# Exploring a minibinder for a Kribbella macro domain

The target, a macro domain-containing protein from Kribbella: MPIIFQSPGTDLFHSGAQILVNPVNTRGVMGAGLARQFKRHYPGMFAAYRDRCRAGLVQIGAIDVHVIQDGLPSRVIIANFPTKEHWRHASQLQWIELGLVALRQMIIESHARSIAVPPLGCGLGGLDWDEVSSRIVQSMIPVAEIGIDVLLYPPAAP

The starting minibinder, 74 residues long: MEEFTDEDIDEFIEIIAKNGGFGVFIDSDPDSPEYSIQVFPSEEALRKYLEKFRKDPELLKKMLEIAKKRYLKR

The two are predicted to dock like this:
Amino acid sequence: MPIIFQSPGTDLFHSGAQILVNPVNTRGVMGAGLARQFKRHYPGMFAAYRDRCRAGLVQIGAIDVHVIQDGLPSRVIIANFPTKEHWRHASQLQWIELGLVALRQMIIESHARSIAVPPLGCGLGGLDWDEVSSRIVQSMIPVAEIGIDVLLYPPAAP
Amino acid sequence: MEEFTDEDIDEFIEIIAKNGGFGVFIDSDPDSPEYSIQVFPSEEALRKYLEKFRKDPELLKKMLEIAKKRYLKR
């Protein structure tokens, strides 16, 4: 089955997926949690994202994509998915739903064969994982139907 | 006055949408090993984004040329 839930707490960076989703704010800060790990792994991506945020070019509902074509075994695509306007503020489910529409378009346009999706808006963002994961699965069905592997990374177990 | 018309914006969106996407290349050289794209959930969202640049026709022309190179070479 091409939509696969990983064990809670597994490391997205060891997924082997061509697309890695990074939940971000629109203020240009990757200061904690998964976003800080993305900044550590991909400092060039962070610098570009920060500059775009400073220019007002990263928006809720759109996906800020950074592509690295020289990666092994193939290119790495980082999908910066805005879930918050500011790192201290709550997320909203409609922002996740809108971003998932754009994410689906990005996956298809990229011709990637696999994507790893973390919790979107669930931790400090306050959204319920059961509801968010239902929206992710629903949005990714057309992606999975064309043979693209969708790997979902649940939050760590309570 | 601005050189980009509504028809120019329509052409830009047409080129992108014909290739199954709503992605706009920013700071991209098509031959670069790294590049950035903004991908939008709808044509309406993409149109709103492009409107931000209407007063910068040199940048819009550059973005359009990159889109032509990327999407029409496929």

Binder residues 34–39 form a strand that pairs with the target's strand at I63–V67. On one side, binder P41 meets the target helix bearing L98, V101 and A102. On the other, the binder's second helix lies against the target loop around L57.

All structures and binding outcomes here come from computer prediction, not measurement. Each mutant is compared with the reference, the best design so far.

## 1. Y35V and V39M

Binder Y35 and V39 sit in the paired strand, touching target V67 and M106 respectively. What happens with a smaller residue at 35 and a longer one at 39?

Prediction: Binding is weaker. Backbone pairing survives and M39 also reaches target A102, Q105 and E109, but binder E34 loses target I68. Extra contacts evidently need not mean a better fit, and either mutation could be responsible.

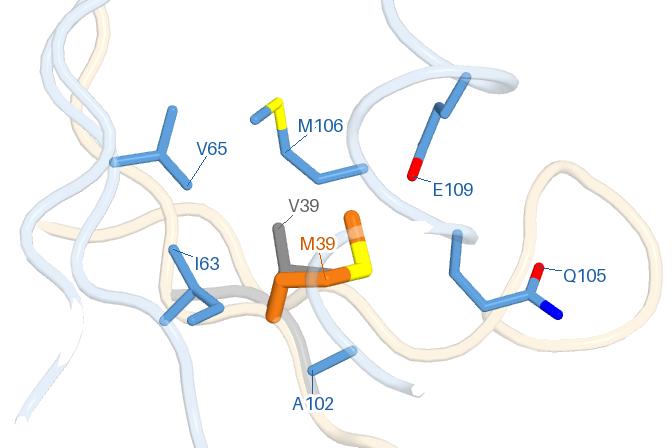
V39M near target A102, Q105, M106 and E109, with the old side chain gray, the new one orange and target residues blue. Only one of the repeated predictions is pictured each time, with dashes for its possible hydrogen bonds; a bond that most other predictions lack is treated as absent in the text.

## 2. P33K

Just before the strand, binder P33 makes a backbone hydrogen bond with target Q69. How does lysine compare?

Prediction: Affinity is about the same, and the reference stays. K33 keeps that bond and adds backbone bonding to target D70. Such main-chain contacts probably depend little on the side chain.

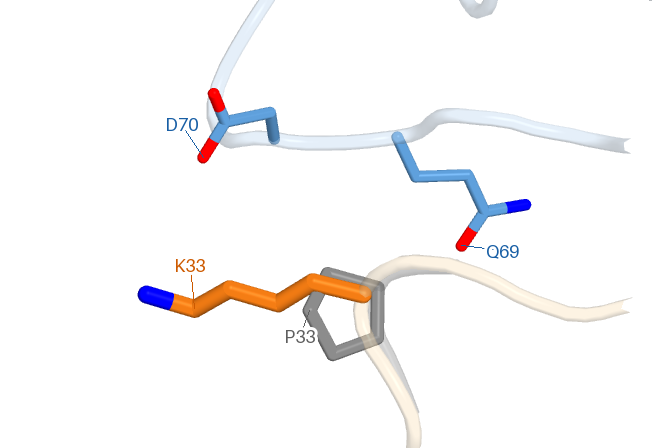
P33K beside target Q69 and D70.

## 3. Y35K and R70H

Binder Y35 rests against target V67, while R70, in the binder's third helix, has no lasting target contact. What do lysine and histidine do here?

Prediction: Affinity falls sharply, and the binder cannot be placed reliably. A charge beside hydrophobic V67 is a plausible cause, though R70H may contribute.

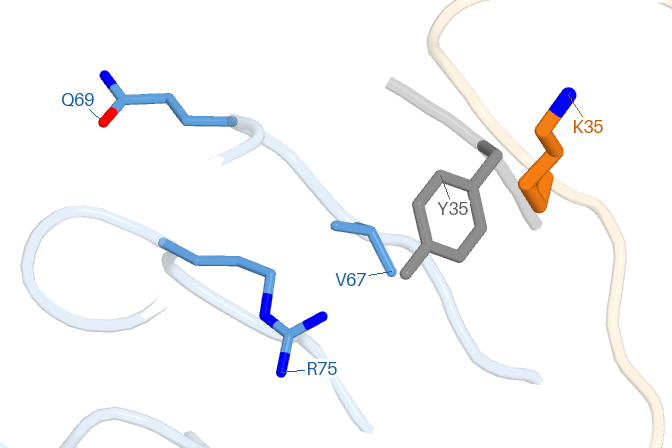
Y35K with target V67, Q69 and R75.

## 4. I26V

Binder I26, in a loop, leans against target R52. Does removing one carbon matter?

Prediction: Binding is essentially unchanged, so I26 stays. V26 still touches R52, and binder V39 picks up target A102. Either branched side chain seems adequate.

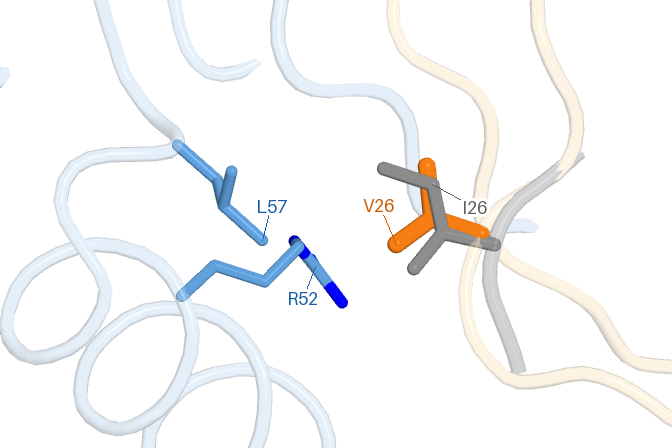
I26V near target R52 and L57.

## 5. Y71F

Binder Y71, in the third helix, hydrogen-bonds to target E109. What follows if its hydroxyl is removed?

Prediction: Affinity holds level, and the reference is kept. F71 has no persistent target contact, and binder F22 loses target Q105. The hydrogen bond may add little because water can satisfy the same groups.

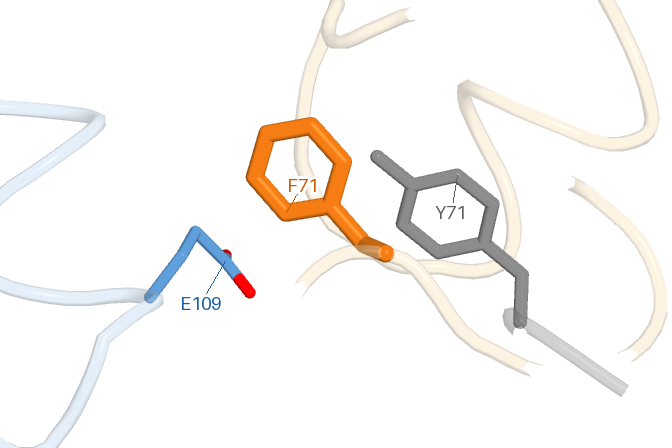
Y71F near target E109, with the old binder overlaid on the new pose.

## 6. N19G

Binder N19, in the first helix, makes no regular contact with the target. What does glycine do there?

Prediction: Affinity rises, and this mutant becomes the reference. G19 also stays clear of the target, but binder I26 gains target L57, binder D27 meets target R52, and binder Y49 hydrogen-bonds to L57's backbone. Glycine's flexibility may let the following loop settle differently.

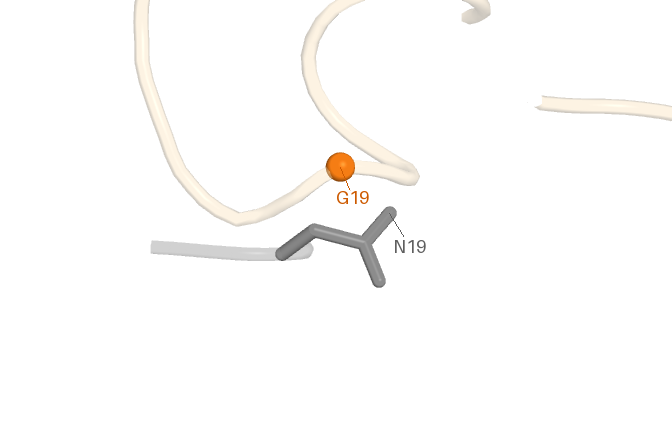
N19G, with no target residue close enough to draw.

## 7. E34M and Y35E

In the binder strand, E34 now hydrogen-bonds to target H66 and touches I68, while Y35 covers target V67. What if the negative charge moves along one position?

Prediction: Binding is much weaker. M34 touches target G44, M45, H66 and I68 but loses the hydrogen bond, and E35 retains only backbone pairing. Binder D27 also loses its salt bridge to target R52. The polar and hydrophobic groups may now face unsuitable partners, though the mutations' effects cannot be separated.

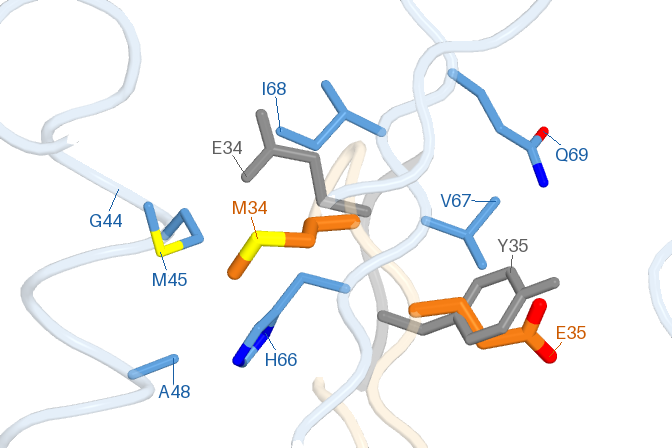
E34M and Y35E among target G44, M45, H66, V67 and I68.

## 8. P33V and Y49L

Binder P33 bonds to target Q69 and touches D70. Binder Y49, in the second helix, lies against target L57 and Q59 and hydrogen-bonds to L57's backbone. How do aliphatic replacements fare?

Prediction: The pair weakens binding. V33 keeps Q69 but loses D70, while L49 only grazes its partners and has no hydroxyl for bonding. Since position 33 tolerated lysine, Y49L is the likelier cause.

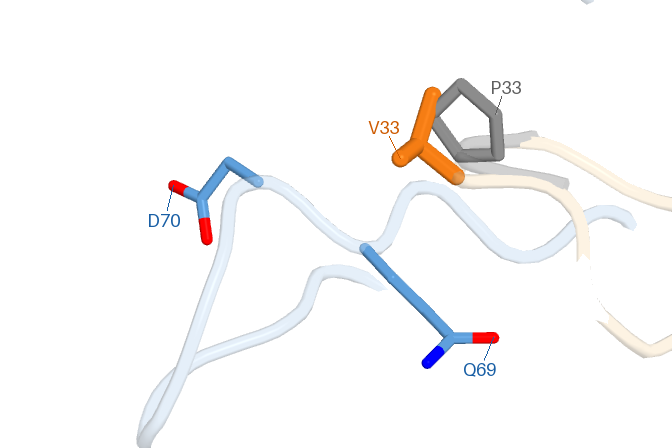
P33V beside target Q69 and D70.

## 9. V39I and P41I

Binder V39 touches target M106. Binder P41 nestles against target L98, V101 and A102, with a backbone hydrogen bond to Q105. What does isoleucine at both positions do?

Prediction: Affinity drops steeply, and no dependable binding pose emerges. Added bulk may crowd the target helix, or losing proline may reshape the binder loop.

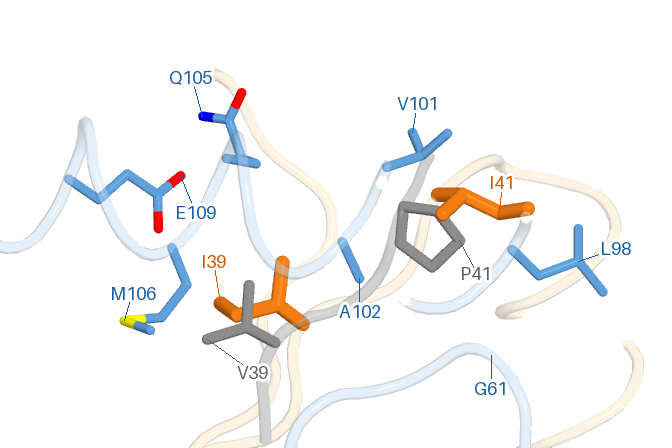
V39I and P41I near target L98, V101, A102, Q105 and M106.

## 10. F22L

Binder F22, in the loop after the first helix, rests against target Q105. How does leucine compare with the ring?

Prediction: Binding is weaker. L22 gains a backbone hydrogen bond to target E109 but loses Q105. In this setting, the smaller side chain may not reach far enough.

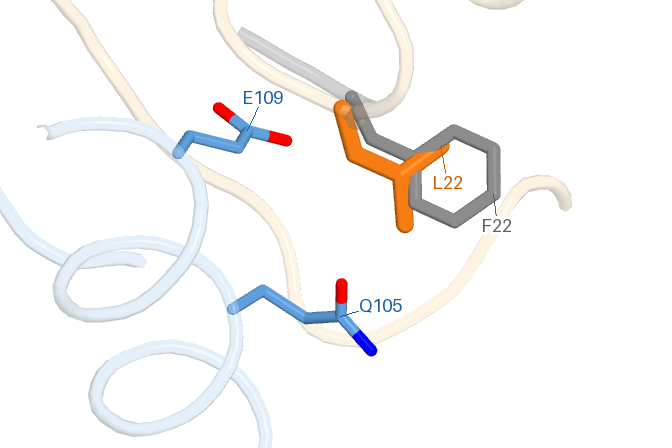
F22L near target Q105 and E109.

## 11. Y49E

Binder Y49 covers target L57 and Q59 and bonds to L57's backbone. What happens with glutamate?

Prediction: Affinity falls. E49 hydrogen-bonds to Q59 but gives up L57. A carboxylate probably cannot replace tyrosine's combination of a broad nonpolar face and a hydrogen-bond donor.

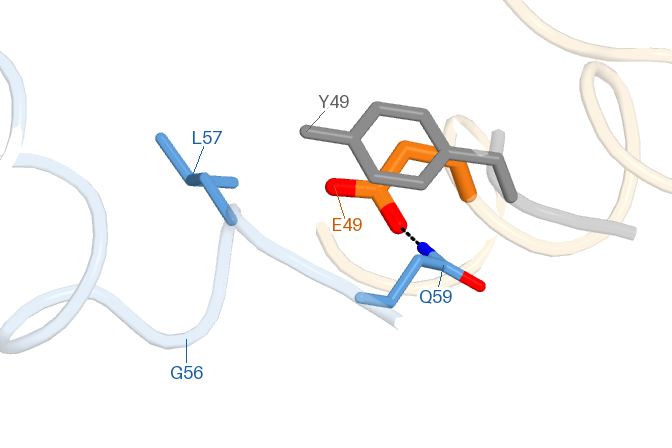
Y49E near target G56, L57 and Q59.

## 12. P41Y

Binder P41 sits against target L98, V101 and A102. What does an aromatic ring do on this hydrophobic patch?

Prediction: It weakens binding greatly. Y41 touches the same patch and G61, but the backbone bond to target Q105 disappears. So do the distant links from binder D27 to target R52 and binder P33 to target Q69, suggesting that the bulkier residue shifts the whole binder.

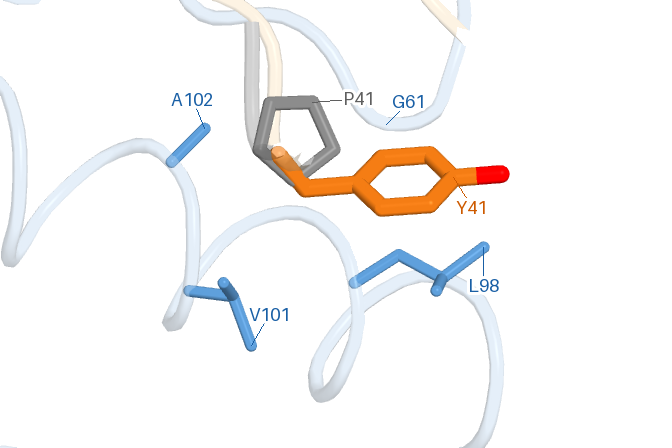
P41Y against target G61, L98, V101 and A102.

## 13. F40H

Just past the strand, binder F40 touches target A62. How does a smaller, polar ring fare?

Prediction: Binding is far weaker, and the complex has no trustworthy pose. Histidine may be too polar for this spot, or may support the binder's own fold less well.

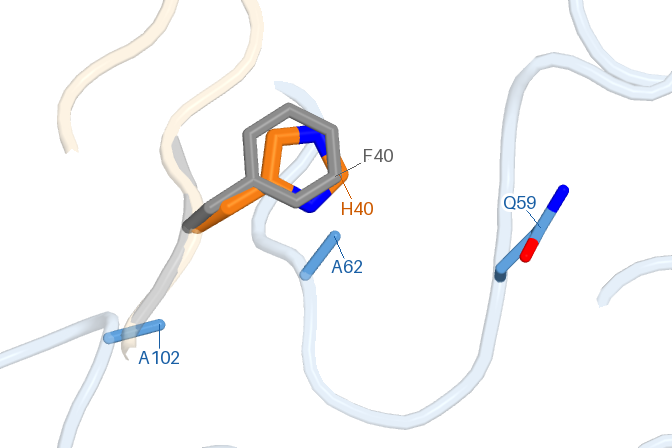
F40H near target Q59, A62 and A102.

## 14. E34P

Binder E34 opens the strand, bonding to target H66 and touching I68. What is the effect of proline?

Prediction: Affinity falls a long way. P34 merely brushes target V67 and I68, the H66 bond is gone, and binder P33 loses its backbone bond to target Q69. Proline's constrained backbone probably distorts this end of the pairing.

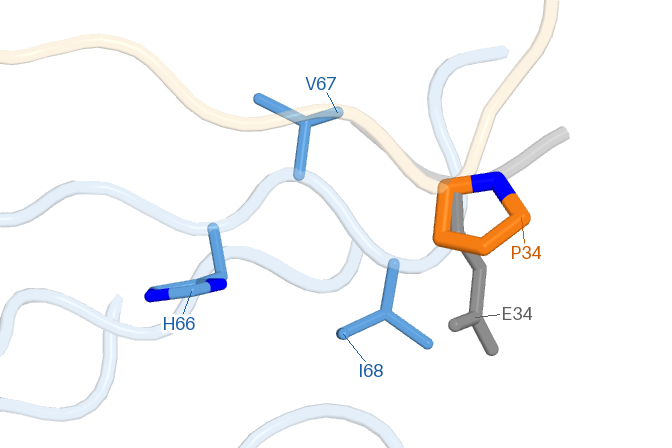
E34P beside target H66, V67 and I68.

## 15. S32E and R70Y

Neither binder S32, in the loop before the strand, nor R70, in the third helix, holds a target contact. What do glutamate and tyrosine change?

Prediction: Binding is stronger, and both mutations enter the reference. Neither new residue steadily touches the target. However, binder R74 now hydrogen-bonds to target H111 and the backbone of E109, and binder V39 gains target Q105, while binder K52 loses its bond to target Q59. The benefit appears indirect and cannot be assigned to either mutation alone.

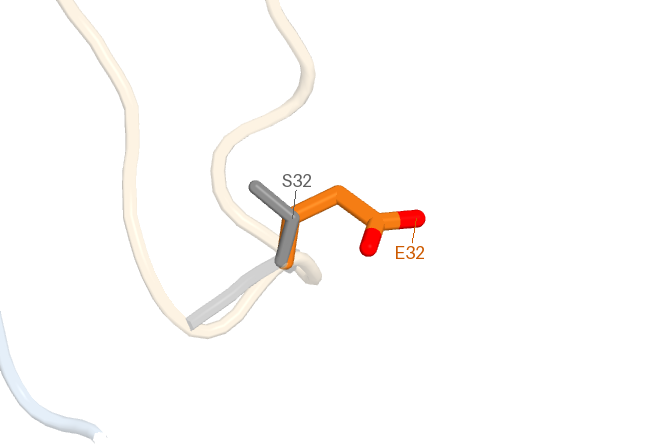
S32E, with no target residue within drawing range.

## 16. F53Y

Binder F53, in the second helix, lies against target L57. What does adding a hydroxyl do?

Prediction: Affinity falls. Y53 keeps L57 and hydrogen-bonds to the backbone of target G56, but binder R74 loses target E109 and H111. Accommodating the hydroxyl may tilt the binder at a cost elsewhere.

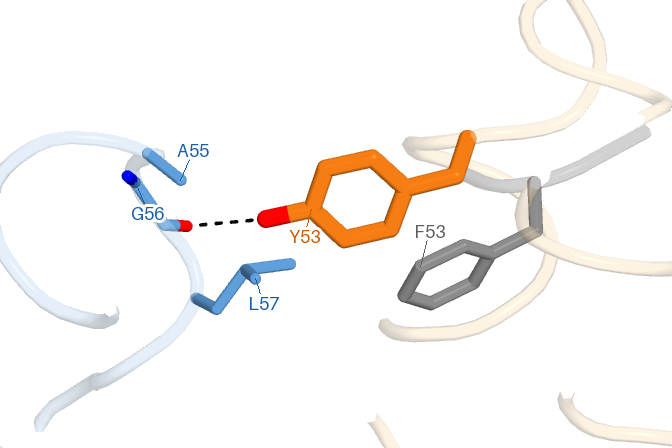
Y53, from F53Y, near target A55, G56 and L57.

## 17. Y49H and F53L

Binder Y49 and F53 both cover target L57, and Y49 also bonds to its backbone. How do smaller side chains compare?

Prediction: They weaken binding. H49 touches L57 and hydrogen-bonds to target Q59 but loses the backbone bond, and L53 hardly reaches L57. Binder R74's bonds vanish again. Poorer coverage of L57 is a likely cause, though either mutation could dominate.

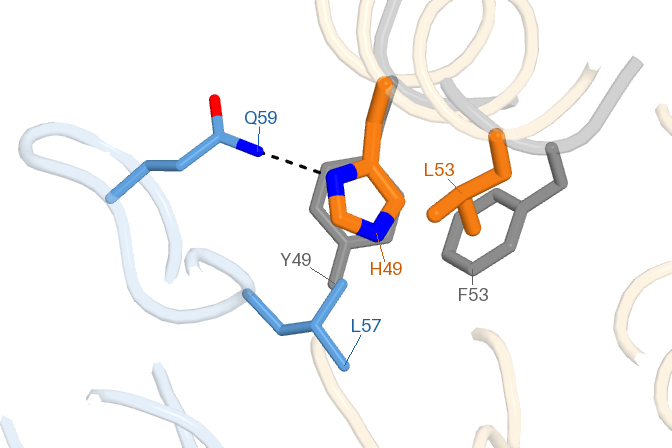
Y49H and F53L beside target L57 and Q59.

## 18. F22L

With S32E and R70Y present, binder F22 touches target Q105 and makes a backbone hydrogen bond to E109. How does leucine fare in this setting?

Prediction: Affinity rises, and the mutant becomes the reference. L22 keeps both interactions, whereas in mutant 10 it lost Q105. The intervening mutations may have positioned the loop so that leucine fits, although the contacts do not explain its advantage over phenylalanine.

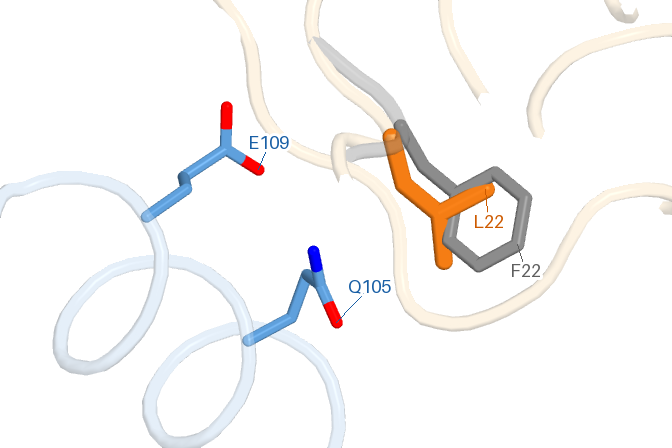
F22L alongside target Q105 and E109.

## The resulting design

Mutant 18 is the best overall, carrying N19G, F22L, S32E and R70Y. Its predicted binding is much stronger than the starting design's, and its interface is modelled with confidence.

Its sequence: MEEFTDEDIDEFIEIIAKGGGLGVFIDSDPDEPEYSIQVFPSEEALRKYLEKFRKDPELLKKMLEIAKKYYLKR

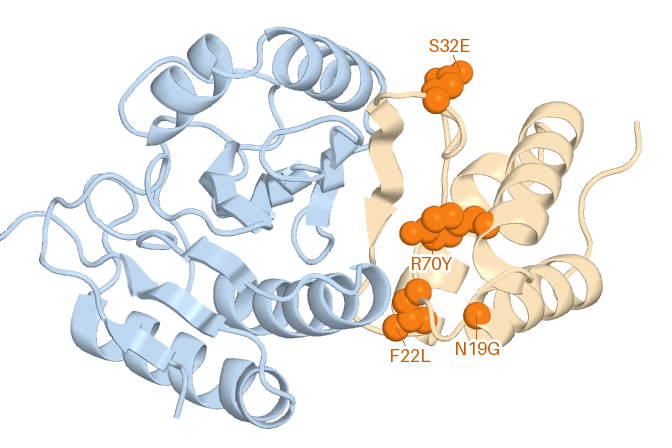
The whole final complex, with the target pale blue, the binder pale orange and side chains that differ from the start as orange spheres.

## What this target wants

The predictions favor a binder strand paired with target I63–V67. Binder E34 supplies a polar partner for target H66, and Y35 a nonpolar face for V67. Every mutant that replaces Y35 has weaker predicted binding, especially with a charge there, though each carries another mutation. Proline at 34 is best avoided.

At the strand's far end, the predictions favor compact V39 and P41 against the target helix, with hydrophobic F40 beside target A62. Extra bulk at 41 and a polar ring at 40 are especially costly.

Around target L57, they favor tyrosine at binder 49 and phenylalanine at 53. The alternatives tried make new hydrogen bonds in several cases, yet predicted affinity still falls. Binder 26, 33 and 71 are more forgiving of the changes tested.

Finally, the predicted gains come from the margins: glycine at binder 19, E32 together with Y70, and leucine at 22, which is favored only once that pair is in place.